Mutating a minibinder against a phage terminase small subunit-related protein

Target, a phage terminase small subunit-related protein from Clostridiaceae: MPRQRSPNRDEAKTIYLKSQGKAKLKDIAKGLGVLDTQIRKWKNQDKWEDELKGMLPKGTLLIKMCL

Starting minibinder: SRKRLIKAVDKLEELANLILQDNPKNARRMRSTTKSIIPILKRITGDKESIKTIEELLSDAENADYDDALSDYIAIYFAADDVLMAAL

Here is the predicted structure of the unmutated complex.
Amino acid sequence: MPRQRSPNRDEAKTIYLKSQGKAKLKDIAKGLGVLDTQIRKWKNQDKWEDELKGMLPKGTLLIKMCL
Amino acid sequence: SRKRLIKAVDKLEELANLILQDNPKNARRMRSTTKSIIPILKRITGDKESIKTIEELLSDAENADYDDALSDYIAIYFAADDVLMAAL
Repeated sequence: MPRQRSPNRDEAKTIYLKSQGKAKLKDIAKGLGVLDTQIRKWKNQDKWEDELKGMLPKGTLLIKMCL
Repeated sequence: SRKRLIKAVDKLEELANLILQDNPKNARRMRSTTKSIIPILKRITGDKESIKTIEELLSDAENADYDDALSDYIAIYFAADDVLMAAL
């Protein structure tokens, strides 16, 4: 059987993305009972920032449309 | 007023472009752009908690390696965007 991803890995990504990157990695790690270095590895390997970067152009565009 | 909102949006777009370039050589410019946004936001909003959040994220970014600092600037972008959206 294939090896399962850690359920904490997916949960950590979800917490980070829902906070729009505002959640501190140390707080995510503490809440899940994992090491800071593990959260940092998952963030880098799974490229959490790439999903947030895709949302940047929509934010200021919406404000400009209202001005 | 409206001029302040336009100025803040223009600077936030500059920060977004720097984030998307994702170049460590732009770290000083990300910092300076954020520092220029904060006083404008303070004149737009009375929400001191949101300003404190942005200031704490900037302090974290200033004390972090680039990869962690980039994450902090992304969070600053969204926090500042929330302040501007609330002011509409």

All structures and binding effects described here were computed, not measured.

The first trial examined the binder mutations I6→Y + E13→Y. Predicted binding was diminished relative to the starting design, which stayed the template for further mutations. Y6 made fuller contact with target L67 than isoleucine had. Y13 still lay against target T60 but gave up the glutamate's salt bridge to target K64, a loss that a new bridge from binder D10 may not have offset.

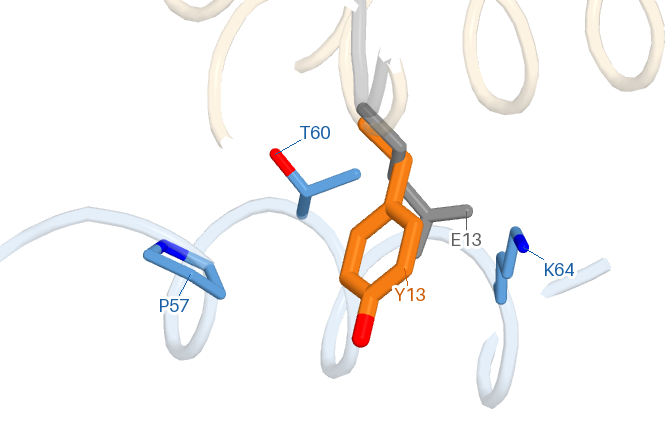
E13→Y near target P57, T60 and K64, with the old side chain gray, the new one orange and target residues blue. Throughout, dashed lines are the polar contacts of just the one model drawn; the text follows the consensus of the predictions, so the two can differ.

The A16→R + S71→V variant was predicted to lose much of the template's affinity, and it could not be placed reliably on the target. Binder S71 had hydrogen-bonded to target K43 and E49, which a valine side chain cannot do. Arginine also brought bulk and charge where A16 had only grazed target L56. Either could have been responsible.

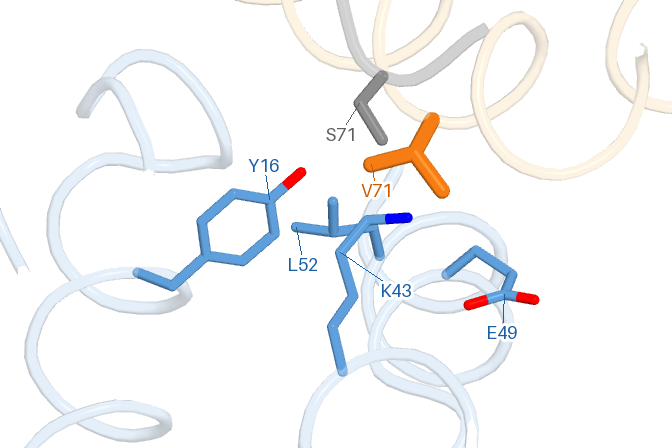
S71→V with target Y16, K43, E49 and L52.

Versus the template, D67→A + A79→P bound far worse in the prediction, with no dependable binding mode. Both original residues had been marginal, D67 near target K43 and E49, and A79 near target K22. Proline lacks the backbone NH that a helix needs, so it may have distorted the binder's fourth helix, which carried most of the interface.

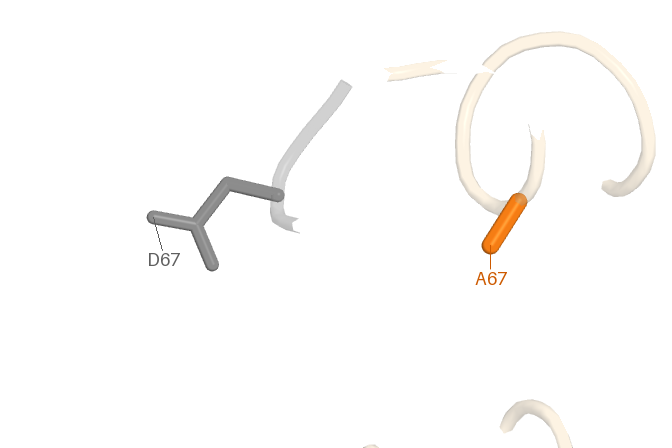
D67→A overlaid on the template's pose, with no target residue near enough to be drawn.

Next came E13→N + I74→Y. Computed binding was greatly diminished, and the binder's position became uncertain. I74 had nestled against target E49, L52 and K53, where a tyrosine ring may not have fitted. Asparagine also removed the charge that had paired binder position 13 with target K64.

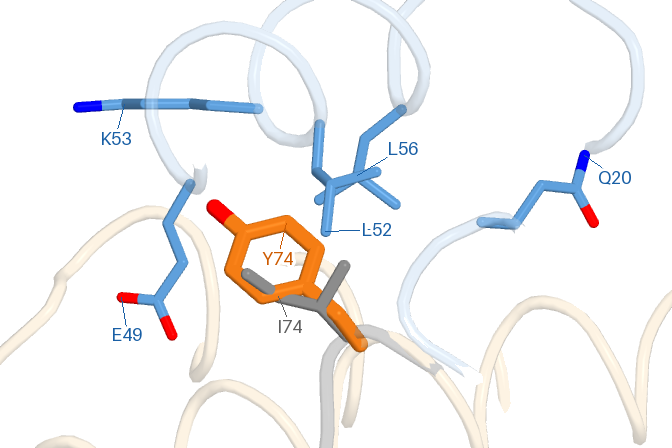
I74→Y with target Q20, E49, L52, K53 and L56.

The D22→G + D81→N variant was expected to keep roughly the template's affinity and was not adopted. Glycine gave up the salt bridge to target K53, although binder I19 now touched that lysine. N81 rested on target G59 as the aspartate had. Neither negative charge appeared essential.

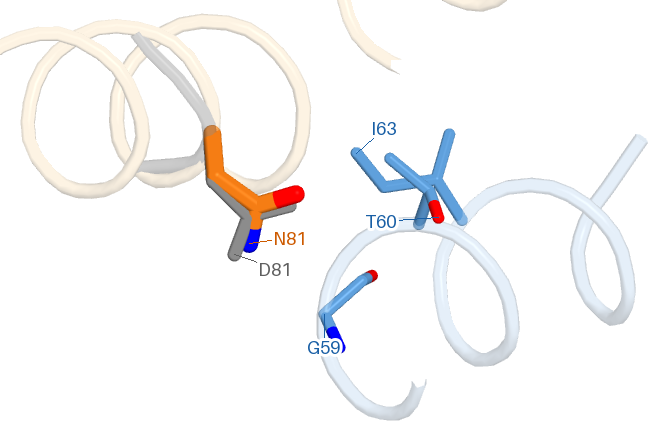
D81→N with target G59, T60 and I63.

Against the template, A16→F + A75→V was modelled as binding worse. F16 reached target L56, K58 and L61, while V75 kept alanine's contacts with target G21 and K22. However, binder L5, V9 and E13 lost contacts with target L67, I63 and T60, respectively. The added bulk may have nudged the binder's first helix out of place.

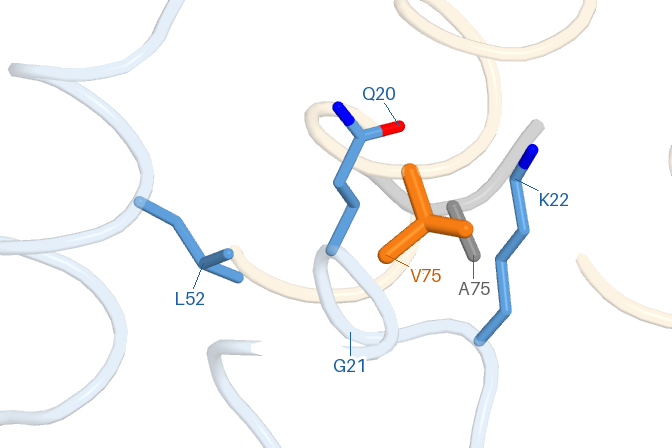
A75→V with target Q20, G21, K22 and L52.

The following trial tested A79→D + M85→T. Predicted binding was essentially unaffected, and the template was retained. D79 formed a salt bridge with target K22, but binder D82 lost its own, so the lysine merely changed partners. The shorter T85 kept little of methionine's contact with target I63.

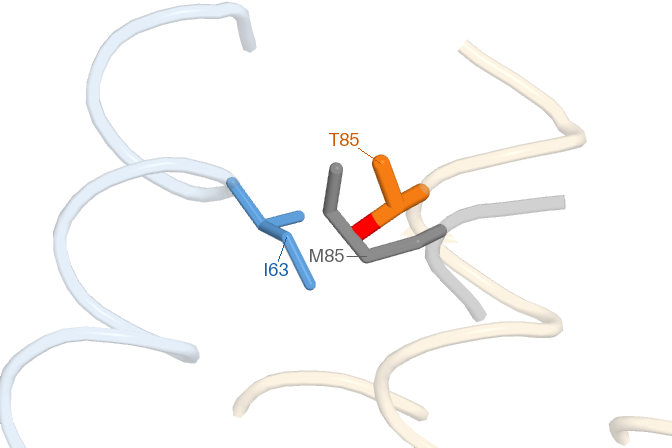
M85→T with target I63.

The D67→E + M85→R variant was predicted to bind about as well as the template, which again stayed. E67 remained peripheral, brushing target K43 and N44. R85 lay against target I63 as methionine had, presumably through the nonpolar stretch of its side chain. Position 85 thus seemed tolerant of quite different residues.

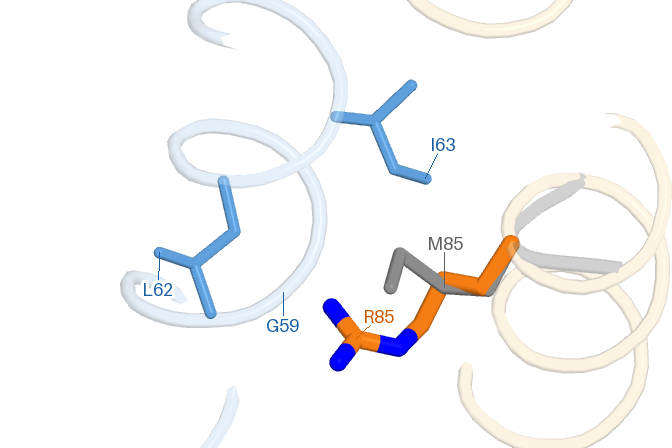
M85→R with target G59, L62 and I63.

Compared with the template, E13→L + L84→Y bound worse in the model. L13 moved to target L61 and M65, abandoning T60 and the salt bridge with K64. Y84 touched target K64 instead of I63, and binder L5 and V9 lost contacts too. The new hydrophobic contacts apparently did not replace those that were displaced.

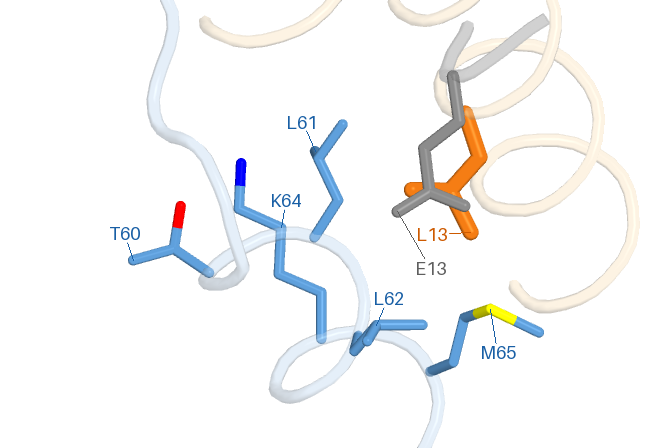
E13→L with target T60, L61, L62, K64 and M65.

The next trial examined D68→E + D81→F. Predicted binding was enhanced, and this variant became the template. E68 preserved the salt bridge to target R40. F81 covered target I63 as well as G59, whereas aspartate and asparagine had reached only G59. Glycine leaves a helix surface open, and an aromatic ring could plausibly cover it and the nearby isoleucine, although the two mutations were not tested separately.

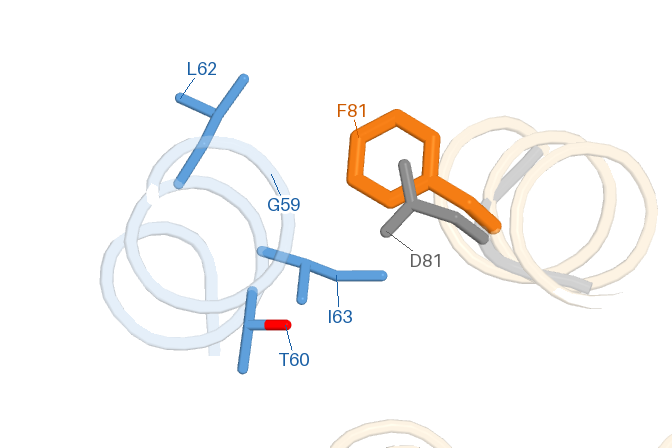
D81→F with target G59, T60, L62 and I63.

The S71→T + D72→L variant was expected to lose affinity relative to this new template. T71 kept the hydrogen bonds to target K43 and E49 and added contact with target Y16, but the binder's backbone hydrogen bond to E49 disappeared. L72, like the aspartate, found no lasting partner. The contacts did not clearly explain the decline, though threonine's branched side chain is less suited to a helix.

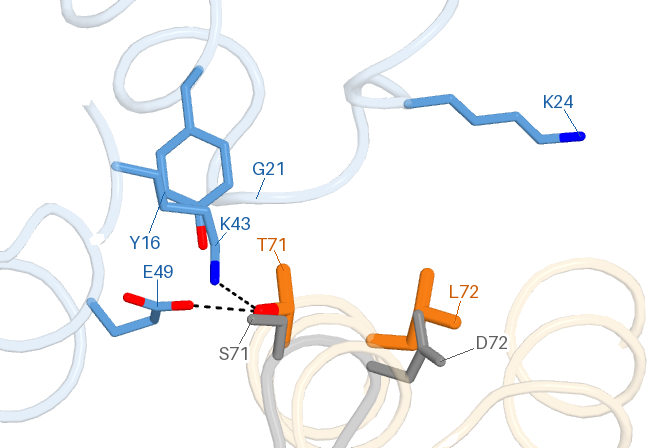
S71→T + D72→L with target Y16, G21, K24, K43 and E49.

Versus the template, S71→R + A75→D was computed to bind worse. R71 formed a salt bridge with target E49 and hydrogen bonds to target Y16 and the backbone of Q20 and G21, but no longer bonded to K43. D75 lost alanine's close fit against target G21 and K22, and binder D60 and D82 lost their salt bridges to target K24 and K22. Larger, charged residues may have crowded a stretch suited to small ones.

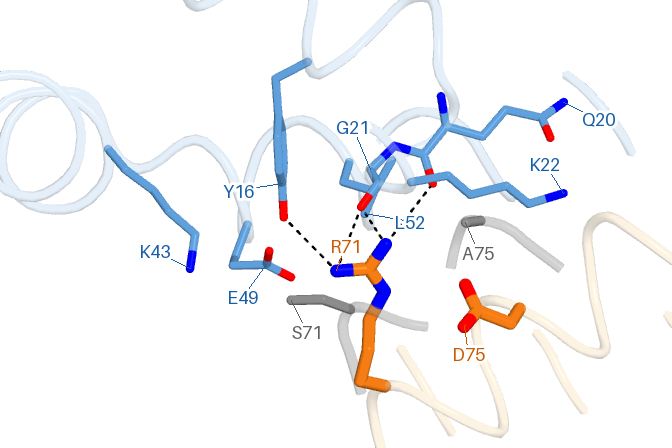
S71→R + A75→D with target Y16, Q20, G21, K22, K43, E49 and L52.

Another trial examined I74→F + F78→L. Predicted binding was sharply diminished, and no trustworthy complex emerged. I74 and F78 had both contacted target L52, with F78 also meeting target Q20, M55 and L56. The pair stayed hydrophobic, which suggested that shape mattered here as well as nonpolar character.

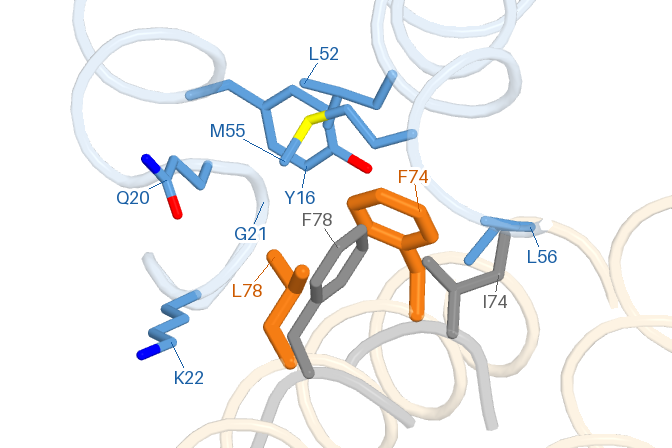
I74→F + F78→L with target Y16, Q20, G21, K22, L52, M55 and L56.

The E68→Y + F78→N variant was predicted to suffer a large loss of affinity, and its placement was likewise unresolved. Tyrosine could not maintain the salt bridge to target R40, and asparagine put a small polar group against target L52, M55 and L56. Both replacements of F78 had accompanied large losses, though neither was tested alone.

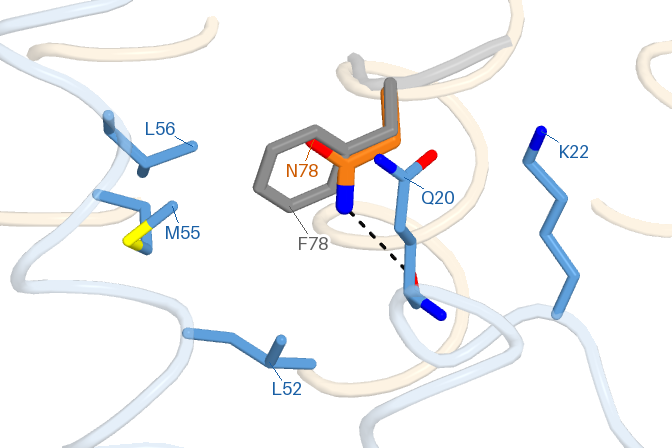
F78→N with target Q20, K22, L52, M55 and L56.

Relative to the template, D22→E + L70→S bound better in the prediction and was carried forward. L70 had hardly engaged target E49 and K53, whereas S70 hydrogen-bonded to E49, a plausible gain from matching a hydroxyl to a carboxylate. Binder S71 added a hydrogen bond to target Y16. E22 kept the salt bridge to target K53 but approached the like charge of target D50.

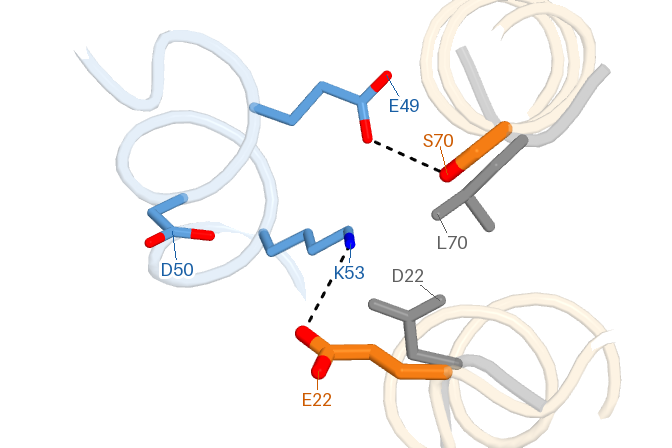
D22→E + L70→S with target E49, D50 and K53.

The next trial examined E22→D + D72→R. Predicted binding was greatly enhanced, and the variant replaced the template. Position 22 returned to its starting residue, still paired with target K53 but now near the like charge of target E49. D72 had only skimmed target K24, while R72 lay along that lysine and hydrogen-bonded to the backbone of target G21, K22 and A23. Arginine's reach and hydrogen-bond donors, which aspartate and leucine lack, probably suited this loop, though its effect was not isolated. Binder D65 also gained a salt bridge to target R40.

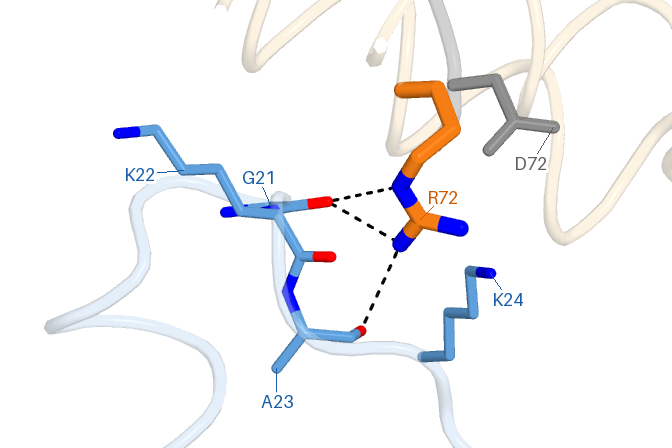
D72→R with target G21, K22, A23 and K24.

This variant was the best overall, carrying D68→E + L70→S + D72→R + D81→F. It was predicted to bind far better than the starting design, with a confidently modelled interface.

Final minibinder: SRKRLIKAVDKLEELANLILQDNPKNARRMRSTTKSIIPILKRITGDKESIKTIEELLSDAENADYDEASSRYIAIYFAAFDVLMAAL

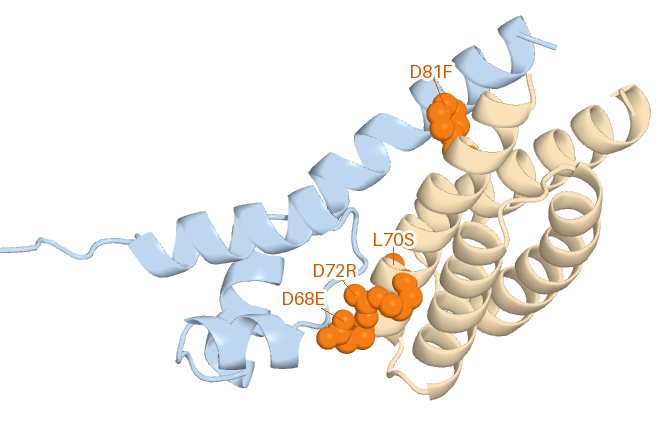
The final complex, with the target pale blue, the binder pale orange and side chains that differ from the start as orange spheres.

For this target, the predictions favored a hydrophobic face on the binder's fourth helix: isoleucine at 74 and phenylalanine at 78 around target L52, and phenylalanine at 81 over target G59 and I63. Binder Y77 hydrogen-bonded to target L56 and T60 but was never varied. Small residues were favored at binder positions 16 and 75, with serines at 70 and 71 facing target E49. Long or charged side chains suited the edges: arginine at 72 for the target's G21–K24 loop, glutamate at 13 for target K64, and acidic residues around binder positions 65–68 near target R40 and K43. Positions 22 and 85 appeared more forgiving.

The predictions disfavored aromatic rings at 74, smaller residues at 78, added bulk at 16, 71 or 75, loss of the charge at 13, and proline within the fourth helix. Because every trial changed two residues, these preferences remained inferences about the individual positions.